# Designing a minibinder against a YbjN domain-containing protein

The target is a YbjN domain-containing protein from Alphaproteobacteria.

Target sequence: MDRQFRLHNDDLFEDADALDTVEAVLSADSRAYERLDEEVHFAAAMTYCDLHGVFVAREDAPSLALSLIFDLKAPRLRRGDITALLALLNEALWLGHFELSSDDNALSWRVVVPLIGRSGPEPAEVAAILAAGVEACERFYPAFNFLLWAGKTPEEAAQAALFETAGEA

Starting binder: SSDLTEEEAEDMAGEEASFLKRFAEENGGDPEARELLARAEKALATGESKAFLADKDNIKLIERVLRKEVRLLGEARRKKR

Predicted starting complex, target first:
């Protein structure tokens, strides 16, 4: 049996859909979202730009992933500098990591939470993951701007963002 | 290498100039942020965003405004703790 028979199993709490919890958290935060199969899409506003958020659930390797995708494409010629910056910033993150898509040079923050041995994520856990991701994006987005538009090296850009507000990974 | 047409490069630079307007607006009491805002607005209106971002004096102004914004963000985050 797969997840299409959920109505038959609705009396088993261990079969709760992880994305149902995600939707409940987003609704409680008054966020519009769209569910497409095993993905829940939403928008998150930052001071400087909007983020496209995607929660993805997997059943075969039970997990919930969150990606927060910047409205910014890395220039192809700057990819090496950007990846060097990401390595420095990721050392400071307590949760998740920044990554650069090989397909379209989109910059994002991503985390994966394993759900093996659990019926699903807790609502507070989903909320904390989302808050941590938005906070990381808000805090460190200026580093990319220093690198790209203020003539800074990856080390200088990371320093400009990291040492104003001490954080630990 | 560059695969972009001149128009595509200008459109991408325009999106970046618009983003820098948002940075400048968050610190609108600062004279340098207001100057950056004015330069970004002019570049967008005249289709000269690529030149605006490449200009050495603009790069230095952008850095100074960014450092002020980062300081303000750090102060706000410390106050929430």
């Amino acid at each position: 049996m797969d997840r299409q028979f959920r109505l038959h199993n609705d009396d088993l709490f261990e079969d709760a859909d992880a994305l149902d919890t995600v939707e409940a958290v987003l609704s409680a935060d008054s966020r519009a979202y769209e569910r497409l199969d095993e993905e829940v899409h939403f928008a998150a506003a930052m001071t400087y730009c909007d983020l496209h958020g995607v929660f993805v659930a997997r059943e075969d390797a039970p997990s919930l992933a969150l990606s927060l995708i910047f409205d910014l494409k890395a220039p192809r010629l700057r990819r090496g500098d950007i990846t060097a910056l990401l390595a420095l910033l990721n050392e400071a993150l307590w949760l998740g990591h920044f990554e650069l898509s090989s397909d379209d040079n989109a910059l994002s923050w991503r985390v994966v939470v394993p759900l093996i041995g659990r019926s699903g994520p807790e609502p507070a856990e989903v909320a904390a993951i989302l808050a941590a991701g938005v906070e990381a994006c808000e805090r460190f987005y200026p580093a990319f701007n220093f690198l790209l538009w203020a003539g800074k090296t990856p080390e200088e850009a990371a320093q400009a963002a990291l040492f104003e507000t001490a954080g630990e990974a | 290498s560059s695969d972009l047409t001149e128009e595509e490069a200008e459109d991408m630079a325009g999106e970046e100039a618009s983003f820098l307007k948002r940075f400048a607006e968050e610190n609108g009491g600062d004279p340098e942020a207001r100057e950056l805002l004015a330069r970004a607005e002019k570049a967008l209106a005249t289709g000269e965003s690529k030149a605006f971002l490449a200009d050495k004096d603009n790069i230095k102004l952008i850095e100074r405004v960014l450092r002020k914004e980062v300081r303000l963000l750090g102060e706000a985050r410390r106050k929430k703790r």

Every structure and outcome here is a computational prediction, with no experimental check.

## Helix 4 and the N-terminal loop

What does I59→F do in the binder's helix 4, where the isoleucine rests against target A150? It is predicted to be deleterious. The binder can no longer be placed on the target with confidence, so there are no new contacts to interpret. An aromatic ring may be too bulky here.

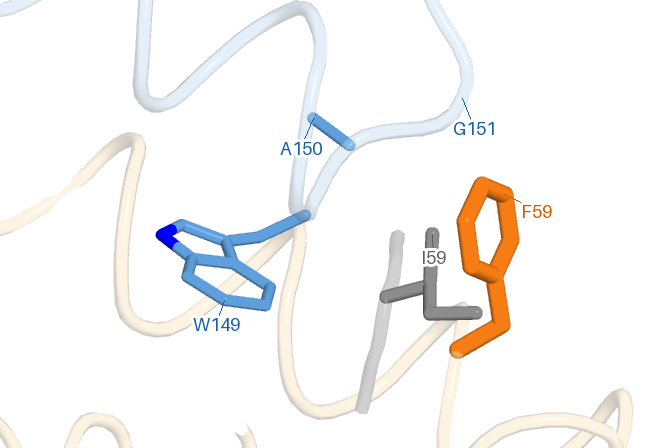
I59→F beside target W149, A150 and G151, with the old side chain in gray, the new one in orange and target residues in blue. These views use one predicted model apiece and draw its polar contacts as dashes; only those that persist from model to model count as bonds in the text.

How about D3→Q + R71→Y, when binder D3 sits in a loop with no lasting target contact and R71, on helix 4, only grazes target E164? This pair is also predicted to be deleterious. The modelled complex is uncertain, and the effects of the two substitutions cannot be separated.

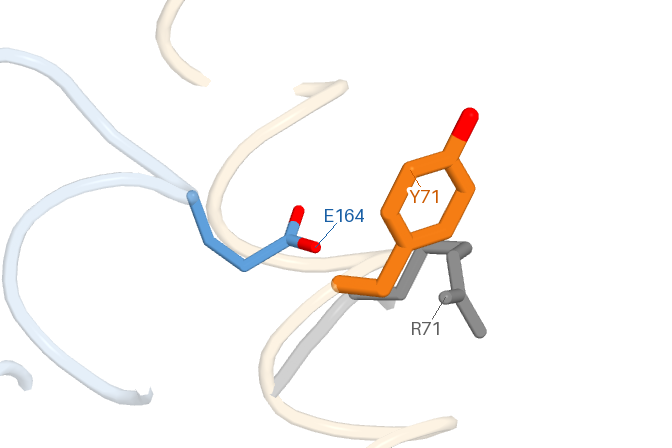
R71→Y near target E164, with the variant overlaid on the earlier design's pose.

Can I59→M substitute a flexible chain for the isoleucine touching target A150? The prediction is again deleterious, and the starting design remains the incumbent, the best so far. No reliable binding arrangement emerges. Since methionine and phenylalanine are both hydrophobic, isoleucine's compact, branched shape may be what matters.

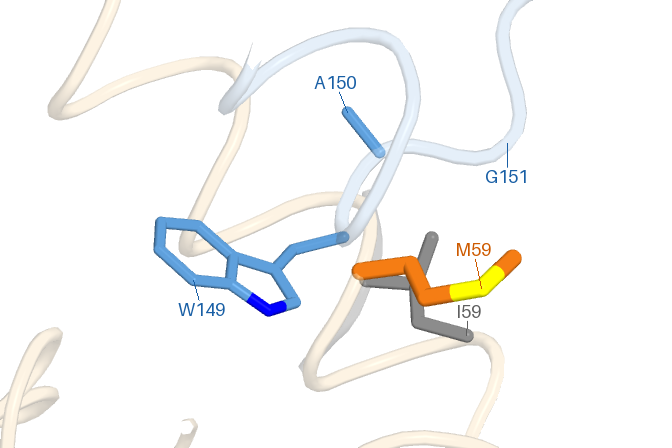
I59→M beside target W149, A150 and G151.

## Helix 1 at position 12

What follows from M12→E, at a helix 1 methionine that makes no consistent contact with the target? It is predicted to be beneficial, and this design becomes the incumbent. Binder E12 lies against target P75, forms a salt bridge with target R76 and hydrogen-bonds to that residue's backbone. Elsewhere, binder L4 meets R76 and binder R22 pairs with target D71. The carboxylate probably anchors this end of the helix, since it complements both a positive side chain and a backbone NH.

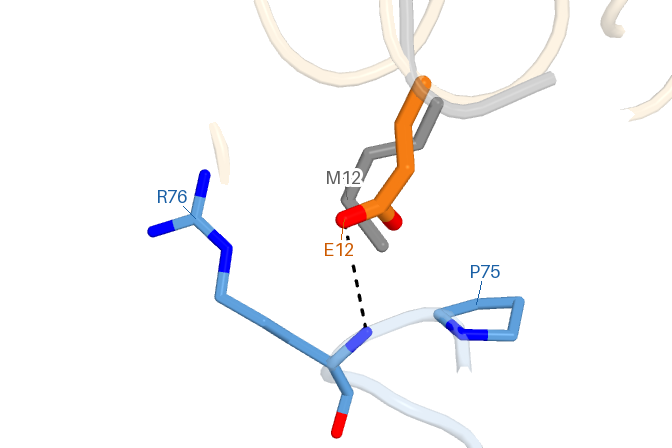
M12→E with target P75 and R76, shown with the two binders superimposed.

Does E12→L change matters, given the glutamate's contacts with target P75 and R76? Leucine is predicted to be deleterious, so E12 stays. The new side chain finds no stable partner, and binder E16 loses touch with P75. Neither leucine nor methionine engages this patch, which suggests that it calls for polar, charged chemistry.

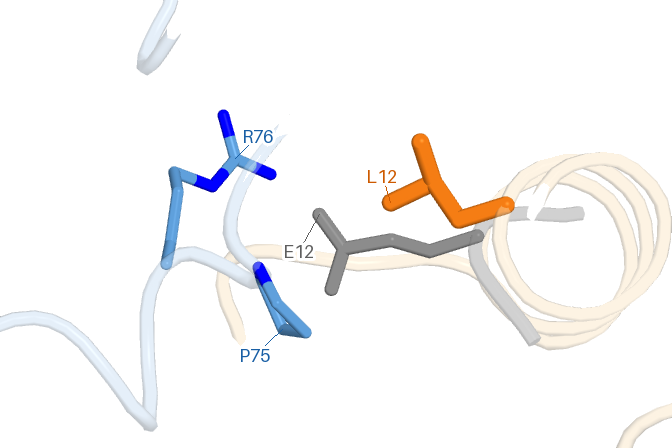
E12→L with target P75 and R76.

## Along helix 4

Binder R67 leans on target F146 but lies near the like charge of target K152, so what does R67→M bring? The substitution is predicted to be deleterious. Methionine keeps the F146 contact, while binder E12 loses its packing against target P75. The local contacts do not explain the result, a reminder that removing an apparent repulsion need not help.

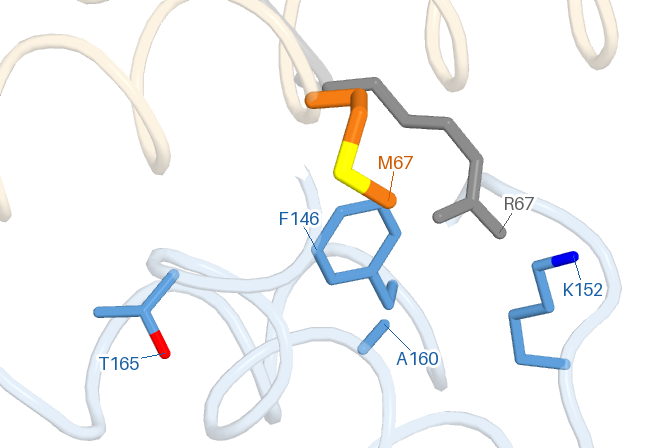
R67→M among target F146, K152, A160 and T165.

What happens with L73→G, where the leucine only brushes target T47, E138 and P142? This too is predicted to be deleterious. Glycine holds no regular contact, and the salt bridge between binder R77 and target E135 disappears. Glycine's flexibility may loosen the helix, and even light packing may have been useful.

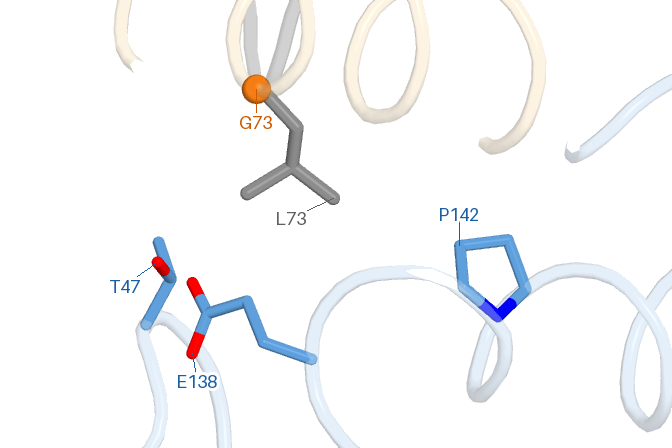
L73→G near target T47, E138 and P142.

And I59→D, which puts a charge where isoleucine meets target A150? It is predicted to be strongly deleterious, leaving the M12→E design as the incumbent. The binder's placement becomes unreliable. A plausible reason is that aspartate gives up hydrophobic packing and is costly to shield from water.

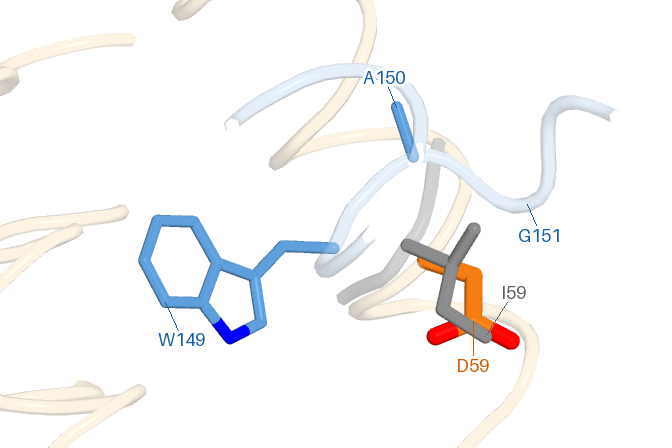
I59→D beside target W149, A150 and G151, with the variant overlaid on the earlier design's pose.

## Along helix 1 and the N-terminal loop

Binder F19 touches target D71, L72, Y141 and W149, and binder L20 also touches W149, so how does the swap F19→L + L20→F fare? It is predicted to be deleterious. L19 retains D71, L72 and W149 but no longer reaches Y141, while F20 stays against W149. Either the missing Y141 contact or the added bulk at position 20 could be responsible.

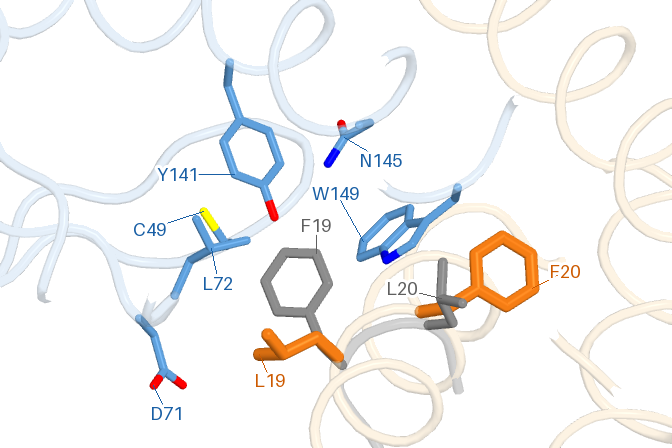
F19→L + L20→F among target C49, D71, L72, Y141, N145 and W149.

Does S2→G matter, at a binder loop serine with no persistent target contact? The change is predicted to be neutral and is not carried forward. Glycine is just as unengaged, which probably explains the result, although binder E16 loses its contact with target P75.

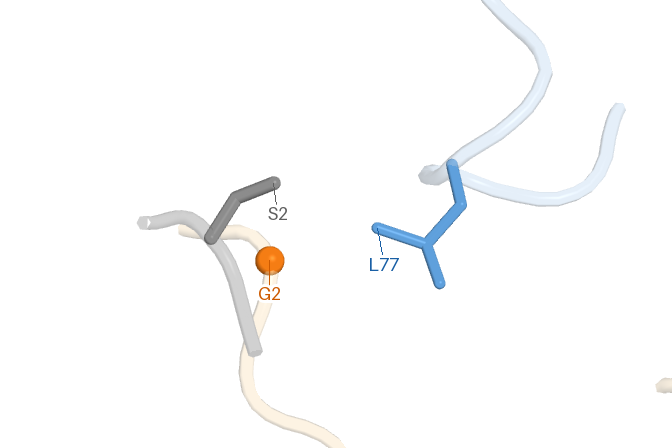
S2→G with target L77.

What about F19→H alone, exchanging the ring that sits against target D71, L72, Y141 and W149? Histidine is predicted to be strongly beneficial and joins E12 in the incumbent. It still packs against D71, L72 and W149, and adds hydrogen bonds to Y141 and the backbone of D71. Binder F23 also reaches target N145, while E12 loses its packing on target P75. The pocket seems to suit a flat ring that can also satisfy polar groups, something neither phenylalanine nor leucine offers.

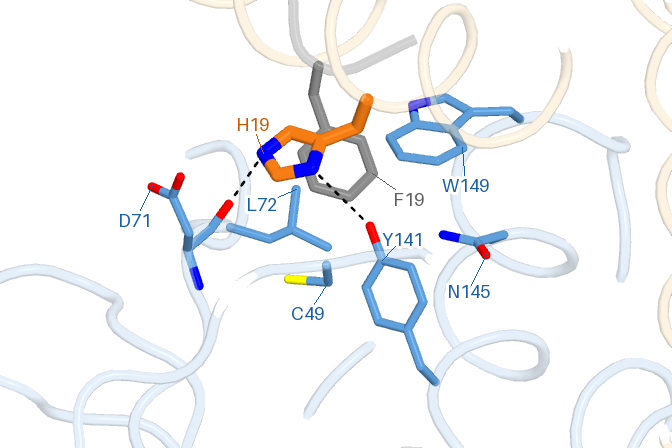
F19→H among target C49, D71, L72, Y141, N145 and W149.

What comes of N27→A, where the binder's asparagine has no regular target partner? The prediction is beneficial, and the incumbent takes on A27. Alanine only skims target Y48, and binder F23 loses contact with target Y141 and N145, so the contacts offer little explanation. Alanine favors helices more than asparagine does and may steady helix 1.

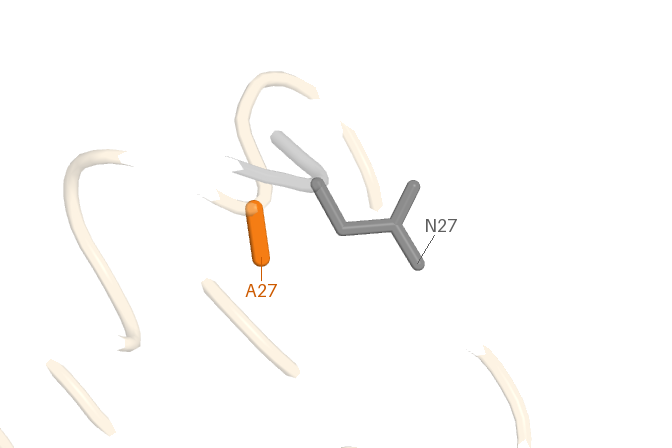
N27→A, with no target residue near enough to draw.

Binder E26 rests on target T47 and Y48, while binder E69, over on helix 4, packs against and hydrogen-bonds to Y48. What does E26→R + E69→M do? Together they are predicted to be beneficial, and both enter the incumbent. R26 forms a salt bridge with target D50, hydrogen-bonds to the backbone of target M46 and lies along target Y48 and C49. M69 keeps the Y48 packing without the hydrogen bond.

Nearby, binder R22 trades packing on Y48 and C49 for its salt bridge with target D71, and binder H19 shifts its packing from D71 to target Y141, with the Y141 hydrogen bond seen again. Reversing the charge near D50 is an appealing explanation, but neither substitution is tested alone.

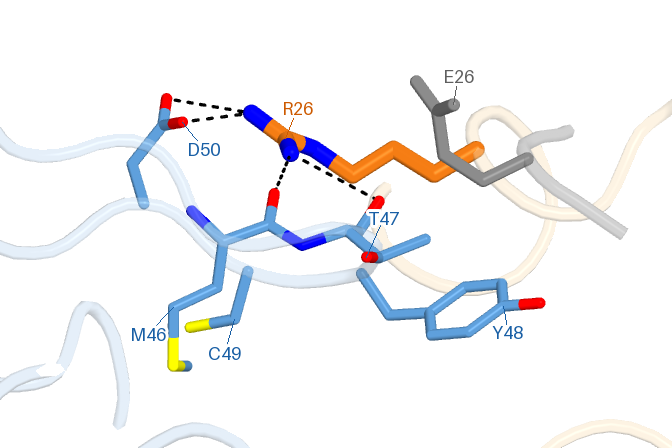
E26→R beside target M46, T47, Y48, C49 and D50.

How do larger side chains behave in L20→F + A27→L, where binder L20 touches target W149 and binder A27 now sits against target Y48? The pair is predicted to be deleterious. Both positions keep their partners. Binder H19 gains a hydrogen bond to target N145 and binder L73 meets target P142, but binder F23 loses Y48. Crowding is possible, though neither substitution can be singled out: L20→F appears in two unfavorable designs, never by itself.

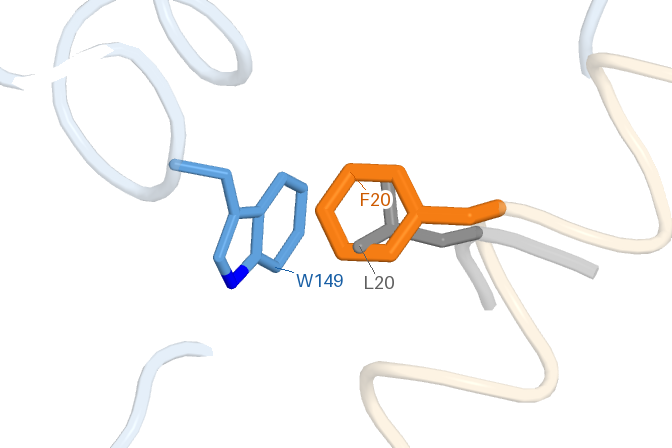
L20→F against target W149.

What is the effect of D3→G, at a binder loop aspartate with no sustained target contact? It is predicted to be neutral, and the incumbent stands. Glycine likewise stays unengaged, and a new salt bridge between binder R81 and target E135 brings no evident gain. This end of the loop probably contributes little to the interface.

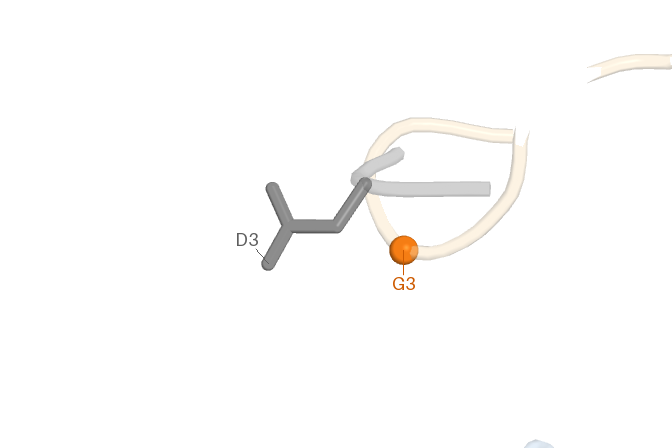
D3→G, with no target residue near enough to draw.

## The whole interface

The best design overall carries M12→E + F19→H + E26→R + N27→A + E69→M. Relative to the start, the combination is predicted to be strongly beneficial, and its interface is modelled with confidence.

Final binder: SSDLTEEEAEDEAGEEASHLKRFAERAGGDPEARELLARAEKALATGESKAFLADKDNIKLIERVLRKMVRLLGEARRKKR

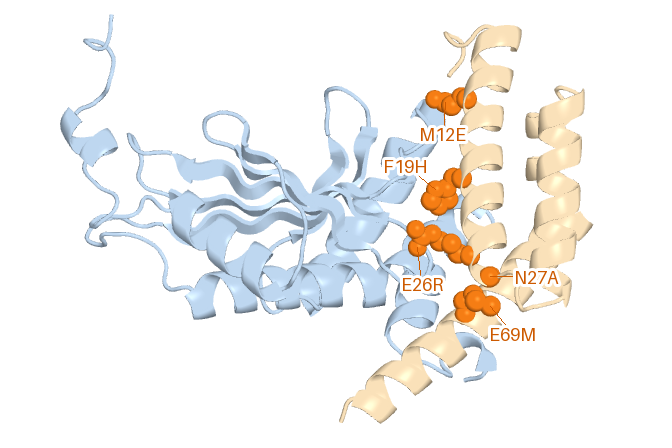
The final complex, with the target in pale blue, the binder in pale orange and side chains that differ from the start as orange spheres.

On binder helix 1, the predictions favor polar groups matched to specific partners. Position 12 suits a glutamate facing target R76. Position 19, the largest gain from one substitution, suits a histidine that packs against target L72 and W149 while hydrogen-bonding to Y141 and the D71 backbone. Around target Y48 and D50, they favor binder R26 together with M69, plus a small, helix-forming alanine at 27.

Hydrophobic packing supplies much of the remaining modelled interface. Binder L20 and I62 meet target W149, binder F23 meets target Y48 and Y141, and binder L66 and V70 cover target F146. On helix 4, the predictions favor keeping the branched I59 against target A150, along with R67 and L73.

They disfavor an aromatic, flexible or acidic replacement at binder position 59, a hydrophobic residue at 12, methionine at 67, glycine at 73, and enlarging 20 and 27 together.